Engineer: What surface does the binder cover?

Analyst: A sheet bearing aromatic side chains, and the loops beside it, one rich in acidic residues. The target is a DUF5680 domain-containing protein from Betaproteobacteria, possibly just one domain of it.

Engineer: Here is the target sequence: MQLLSYLGKPLKSDEVIELLERFDMQVVYEFDRLHEDSPDAYYASAYDGGFQCGFNEHQVLNVIWTYVSPAEGHAAVDLATLGTPAFDRFALARDYAQHKGIRTTQSQSGDGWIRFEYDTAWVHYEFTEGRLTRVTLSRPNP

Our first parent sequence is this 80-residue minibinder: MDYKERVLELVRRQKGYKYGYKEFKKKIEELLEKGERKKVIEYIKEKMKNGDFINKENAQKALNRIEEIFKEQEEIEKLN

In silico complex, binder last:
Amino acid sequence: MQLLSYLGKPLKSDEVIELLERFDMQVVYEFDRLHEDSPDAYYASAYDGGFQCGFNEHQVLNVIWTYVSPAEGHAAVDLATLGTPAFDRFALARDYAQHKGIRTTQSQSGDGWIRFEYDTAWVHYEFTEGRLTRVTLSRPNP
Amino acid sequence: MDYKERVLELVRRQKGYKYGYKEFKKKIEELLEKGERKKVIEYIKEKMKNGDFINKENAQKALNRIEEIFKEQEEIEKLN
């Protein structure tokens, strides 16, 4: 299983439905409750799988939060399922991207996060106290 | 609807990359209760500058709407 490969798939596609069933995920609908022009969104958590999917107002899967450090009720994700390299340290991620010529953006100060910006996907690596804590997979400009 | 509730809902709808997003909402709530509207705007701008929001465009739209809500509230307060 490669979580990255689910980006851009519709909520009602066979692939996403199979994912939702495999991890016993329930879809939560968020609408513009107070009429403040907030777009509709849909979320589904795989608590034991250590990830959460976000879908935009068109029900397209545009973001997957993966919890390397357990958080928000989620267990730790299996790093082998991401579909992208994982790095223990900020410097390793930065050096890898430089070596491979991958376009990146990064946190303003220090080594808090780095984001690899591929043409069809962004991969955001967050580090807390020097250790990888979250990898967020998204479509560009999610 | 209380203008503070409107602002907090806009904040709640913004998703971030980092731990402590509950802390972000709590900080906004504290500033609103103190009437520190400019500090609310500055805090959100700081988070945008730091790249903390998943969708920068949505965060900017929310910020613009929050500024409108504050201006509306200021006009109400002038009439009273």

Analyst: All structures and outcomes here are a model's predictions, plausible but untested. Each round changes the binder and is compared with the parent sequence, the best so far.

Engineer: We begin with L10S in helix 1 and I54V in a loop. Leu10 rests against target Glu36, and Ile54 against target Trp65 and Pro142. What happens?

Analyst: The pair is expected to hurt badly, and no reliable pose emerges. Both changes trim nonpolar packing, but their effects cannot be separated.

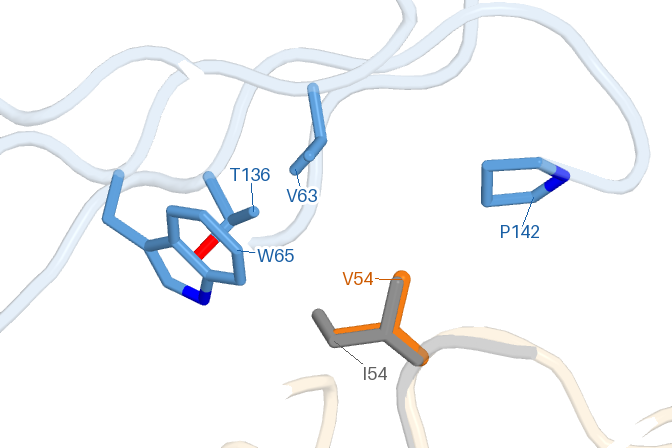
I54V overlaid on the parent pose near Val63, Trp65 and Pro142, with the old side chain gray, the new orange and target residues blue. Only one of the repeated predictions is pictured each time, with dashes for its possible hydrogen bonds; only those that persist from model to model count as bonds in the text.

Engineer: What about K61R, in helix 4? Lys61 has no consistent target contact.

Analyst: It is superior by the score and becomes the parent sequence. Arg61 forms salt bridges with target Asp37 and Glu57, hydrogen-bonds to the Asp37 backbone and lies against Pro39. Its broad guanidinium group probably engages several partners more readily than lysine's amine.

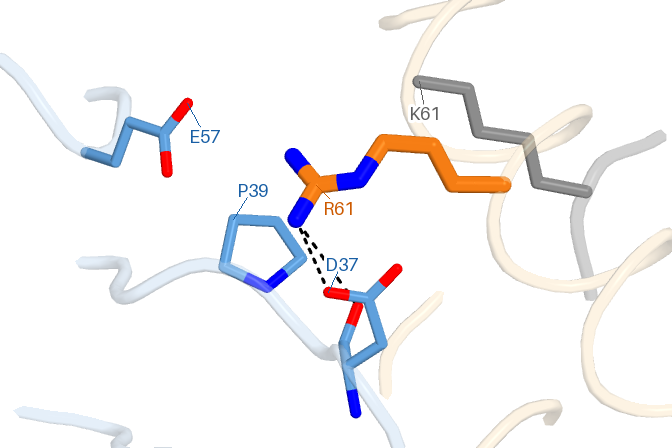
K61R with target Asp37, Pro39 and Glu57.

Engineer: And K18M? This loop lysine only grazes target Trp113, Glu126 and Arg134.

Analyst: That is expected to hurt a great deal. Met18 just brushes Arg134, the binder shifts, and its Lys15 leaves target Tyr43 and Trp65. The lost charge may have helped position the loop.

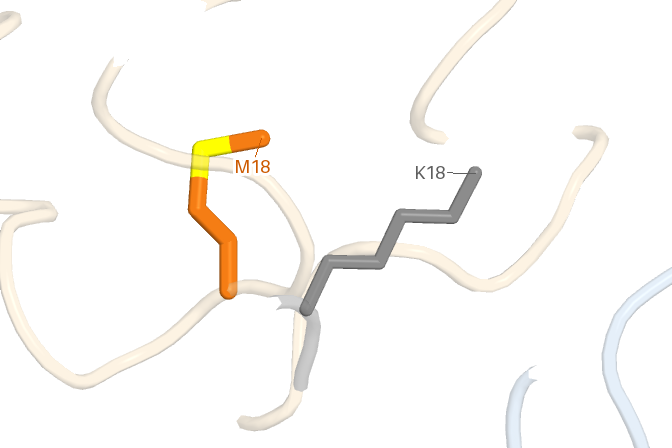
K18M with the old binder overlaid on the new pose and no target residue close enough to draw.

Engineer: Take R13S, in helix 1. Arg13 makes a salt bridge with target Glu30 and hydrogen-bonds to the backbone of Phe31 and Pro39.

Analyst: By the score it is far inferior, with no dependable pose. Serine is uncharged and presumably too short to span those partners.

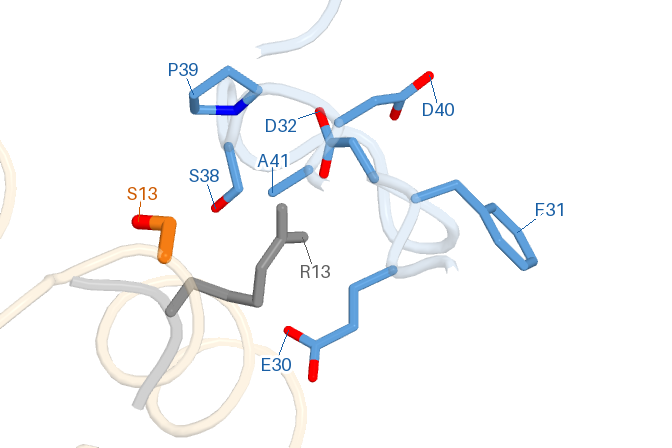
R13S with target Glu30, Phe31 and Pro39.

Engineer: Suppose we combine L10K and K18A? Leu10 leans on target Glu36, while Lys18 skims target Trp113, Glu126 and Arg134.

Analyst: Together they are expected to hurt severely, leaving the binder's placement uncertain. Losing Lys18 could be enough, so this says little about position 10.

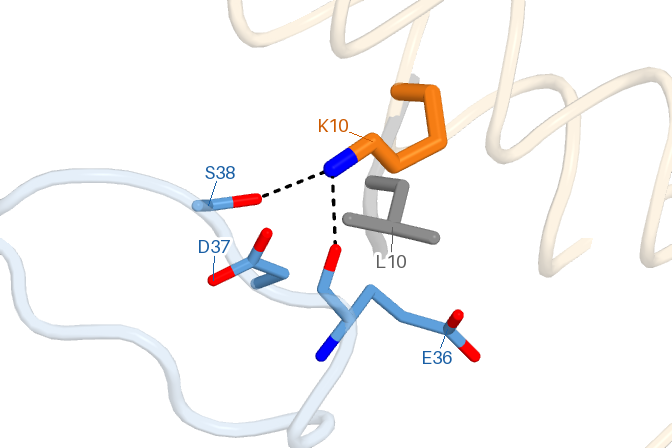
L10K with target Glu36, Asp37 and Ser38.

Engineer: How does K18I fare, replacing those same light contacts?

Analyst: It is inferior by the score. Ile18 finds no lasting partner and the pose moves, breaking binder Arg13's salt bridge to target Glu30 and binder Lys15's aromatic packing. Nonpolar bulk apparently cannot stand in for this lysine.

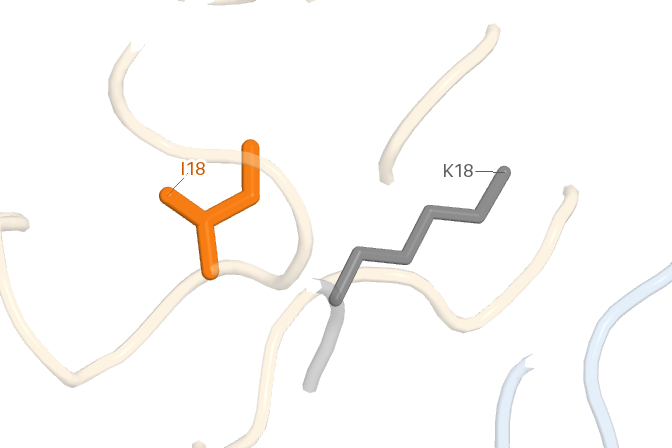
K18I with the old binder overlaid on the new pose and no target residue in range.

Engineer: Consider R61F. Arg61 links target Asp37, Pro39 and Glu57.

Analyst: Expect it to hurt greatly. Phe61 merely rests on Asp37, and binder Ile54 and Lys56 lose backbone hydrogen bonds to target Asn141. A ring with no charge or hydrogen-bond donor probably suits this acidic patch poorly.

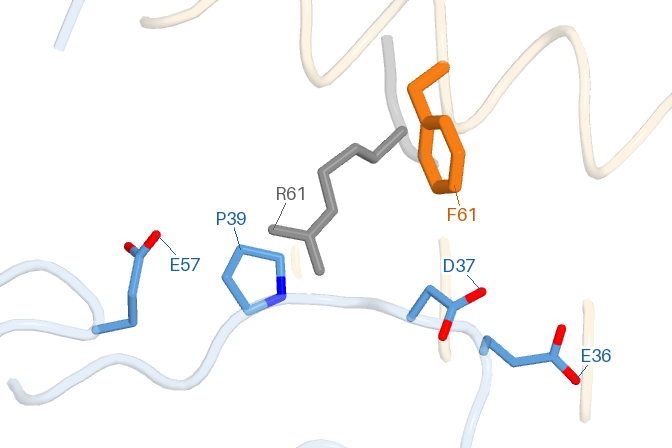
R61F with target Asp37, Pro39 and Glu57.

Engineer: And R61A, at the same arginine?

Analyst: The score rates it inferior, though less so than phenylalanine. Ala61 holds no steady contact. It likely forfeits the salt bridges without pushing a ring against the acids.

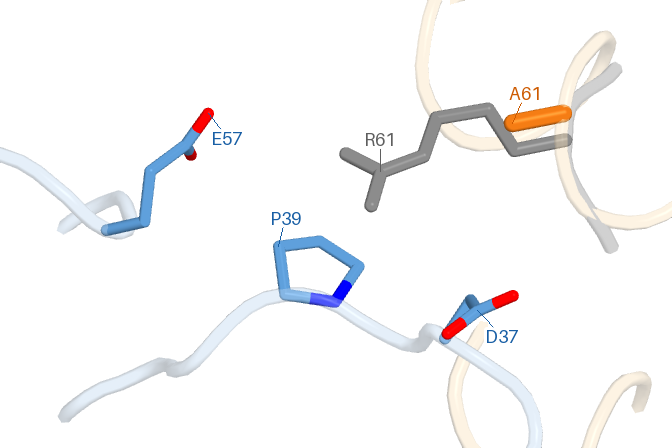
R61A with target Asp37, Pro39 and Glu57.

Engineer: This round pairs E9Y with G16V. Glu9, in helix 1, has a salt bridge to target Arg33 and touches Leu34. Loop residue Gly16 hydrogen-bonds through its backbone to target Trp65.

Analyst: The combination is expected to help, and both enter the parent sequence. Tyr9 hydrogen-bonds to target Asp32 and the Arg33 and Leu34 backbone, and packs against Leu34 and Glu36. Val16 keeps the Trp65 bond, while binder Arg12 and Arg13 lose their salt bridges to target Glu30. Added packing or a stiffer loop might explain the gain, but neither change earns it alone.

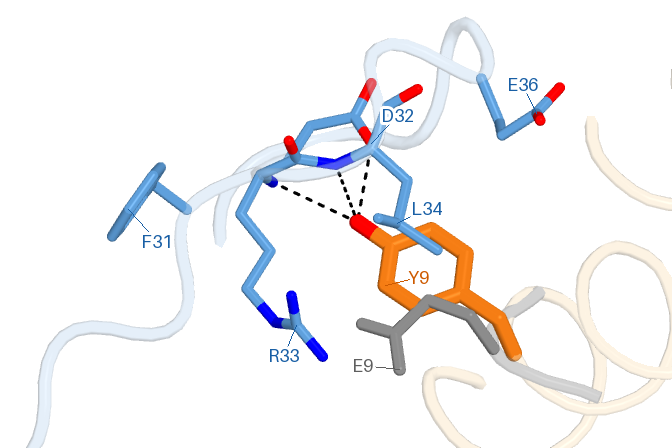
E9Y with target Asp32, Arg33, Leu34 and Glu36.

Engineer: What of E46D in helix 3 with I69V in helix 4? The old residues lightly brush target Gln108 and Glu36, respectively.

Analyst: The score is essentially level, so the parent sequence stays. Asp46 has no stable contact and Val69 still grazes Glu36. Both positions seem peripheral.

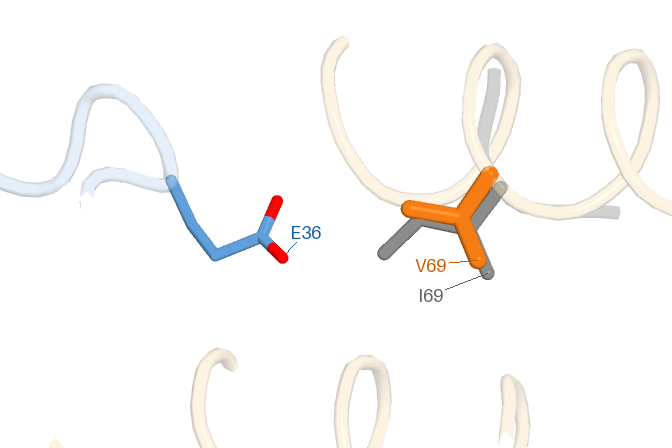
I69V with target Glu36.

Engineer: Now Y9N. Tyr9 contacts target Asp32, Arg33, Leu34 and Glu36.

Analyst: Asparagine is superior by the score and is carried forward. Asn9 keeps only the Leu34 packing, while binder Tyr17 gains packing on target Arg115 and a hydrogen bond to Ser138. The smaller residue may let the binder settle differently; its own contacts do not explain the gain.

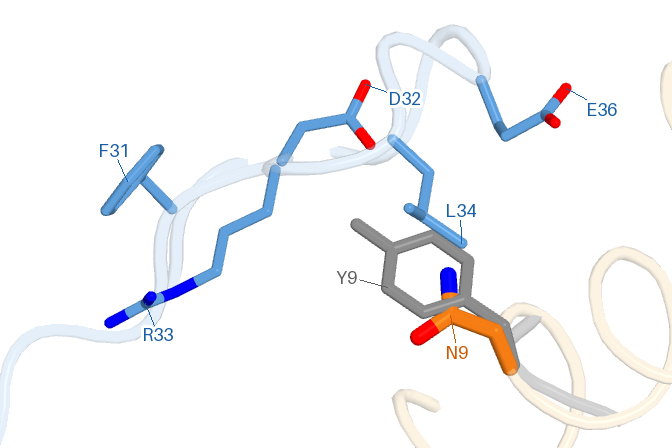
Y9N with target Asp32, Arg33, Leu34 and Glu36.

Engineer: What does R13Y do? Arg13 now hydrogen-bonds to the backbone of target Phe31, Ser38 and Pro39 and to the Ser38 side chain, and lies along Asp32.

Analyst: It is expected to hurt sharply. Tyr13 sits against Ser38 and Pro39 without those bonds, and the binder moves. A lone hydroxyl probably cannot replace arginine's spread of donors.

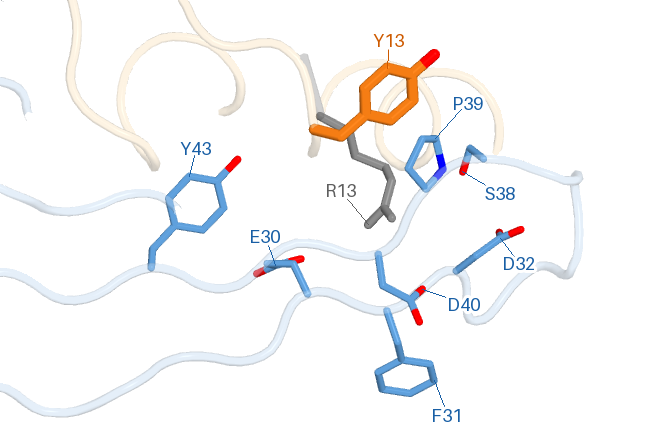
R13Y with target Phe31, Asp32, Ser38 and Pro39.

Engineer: And K18L? In this parent sequence, Lys18 lies against target Trp65 and Arg134 and forms a salt bridge with Glu72.

Analyst: The result is far inferior by the score. Leu18 scarcely reaches Arg134, the pose shifts, and binder Lys15 loses target Tyr43, Gly54 and Phe55. As with methionine and isoleucine, the missing charge is a likely cause.

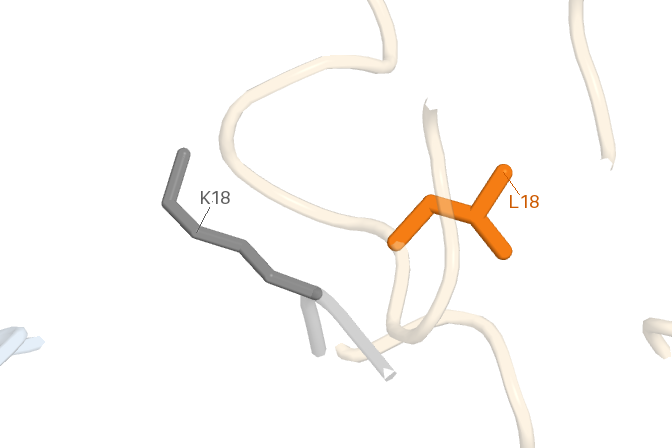
K18L with the old binder overlaid on the new pose and no target residue near enough to show.

Engineer: Take two loop changes, K15E and N55D. Lys15 packs against target Tyr43, Gly54, Val63 and Trp65 and hydrogen-bonds to the Phe55 backbone. Asn55 skims target Asn62 and Asn141.

Analyst: These are expected to hurt heavily. Asp55 gains a hydrogen bond to Asn62, but Glu15 has no persistent contact. Losing a cation among aromatic rings is a plausible cause, though Asp55 may contribute.

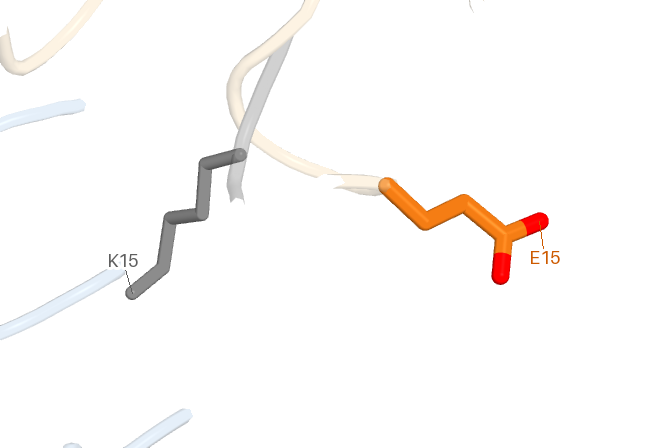
K15E with the old binder overlaid on the new pose and no target residue within drawing range.

Engineer: How about R13E, at the arginine bonded to target Phe31, Ser38 and Pro39?

Analyst: Far inferior by the score, it yields no trustworthy pose. Glutamate cannot donate hydrogen bonds to backbone carbonyls, and nearby target acids probably repel it.

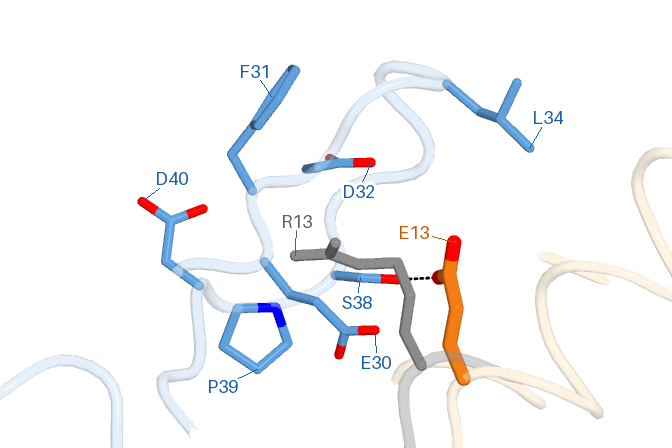
R13E with target Glu30, Phe31, Asp32, Ser38 and Pro39.

Engineer: Then N58W, in helix 4, where Asn58 touches target Pro39?

Analyst: It is expected to hurt. Trp58 keeps Pro39, adds target Ala41, Asn56 and Glu57, and hydrogen-bonds to Glu57. However, binder Arg13 loses its bond to the target Ser38 backbone, and binder Tyr17 leaves target Arg115. The bulk may disturb more valuable contacts than it adds.

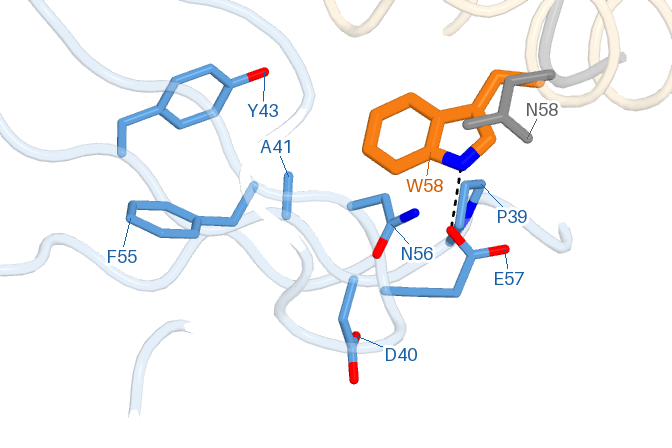
N58W with target Pro39, Ala41, Asn56 and Glu57.

Engineer: What about K15M with F53Y? Lys15 lies against target Tyr43 and Trp65 and bonds to Phe55. Loop residue Phe53 has a backbone hydrogen bond to target Asn141.

Analyst: The score makes this much inferior, and no convincing pose appears. Methionine offers length without lysine's amine, which may matter, but the new tyrosine could share the blame.

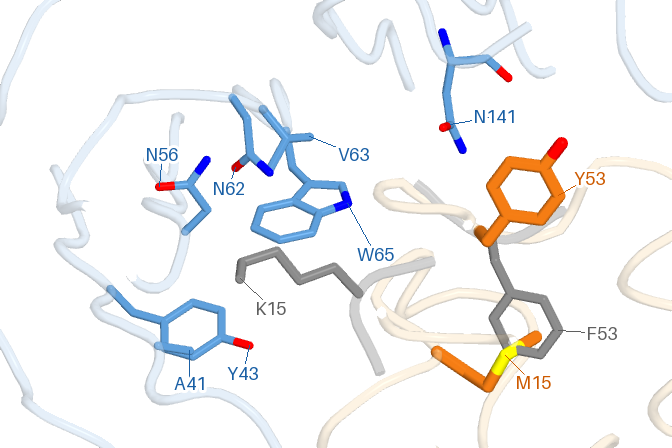
K15M and F53Y overlaid on the parent pose, with target Tyr43, Val63, Trp65 and Asn141.

Engineer: And R65V, in helix 4? Arg65 packs against target Glu36 and forms a salt bridge with it.

Analyst: That is expected to hurt substantially. Val65 still touches Glu36 but cannot pair with its charge, and binder Leu10 loses contact with it too. The salt bridge probably steadies this acidic loop.

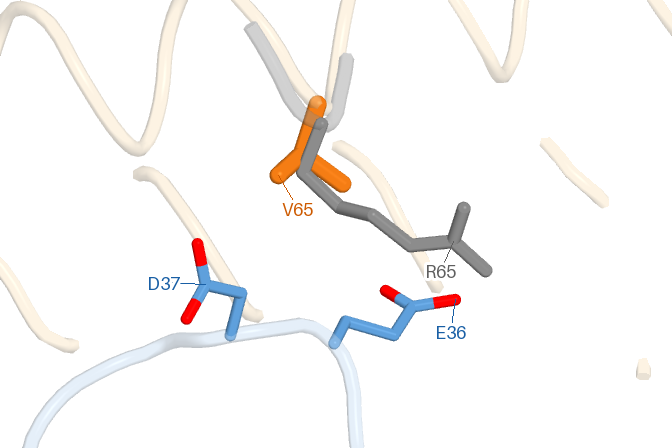
R65V with target Glu36 and Asp37.

Engineer: Which design comes out best?

Analyst: The one carrying E9N, G16V and K61R. It is far superior to the start by the score, with a confidently predicted interface.

Its sequence is: MDYKERVLNLVRRQKVYKYGYKEFKKKIEELLEKGERKKVIEYIKEKMKNGDFINKENAQRALNRIEEIFKEQEEIEKLN

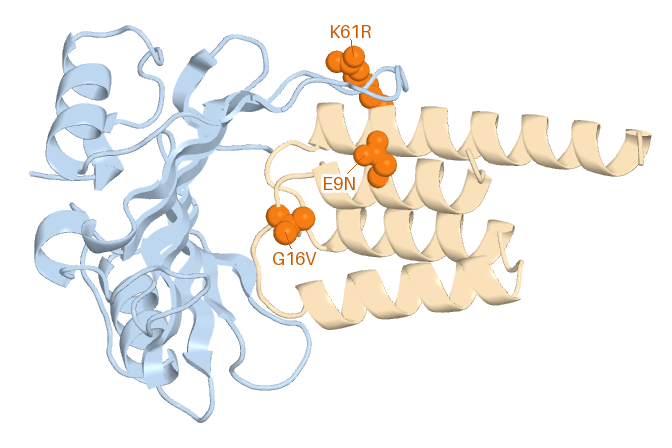
The whole final complex, with the target pale blue, the binder pale orange and side chains that differ from the start as orange spheres.

Engineer: So what does this target want from a binder?

Analyst: The predictions favor long, positive side chains. On the binder, Arg13 donates hydrogen bonds to the target's loop backbone, Arg61 bridges target Asp37 and Glu57, and Arg65 pairs with target Glu36. Over the sheet, they favor binder Lys18 near target Glu72 and probably binder Lys15 against target Tyr43 and Trp65, though Lys15 is never changed alone.

Binder Tyr17, Tyr19, Leu10 and Ile54 supply packing, but no round isolates their value. Asparagine is preferred to tyrosine at binder positions 9 and, judging by tryptophan's result, to added bulk at 58, while valine fits at 16. The predictions argue against neutral or acidic replacements for those key arginines and lysines, and against adding large rings just to make more contacts.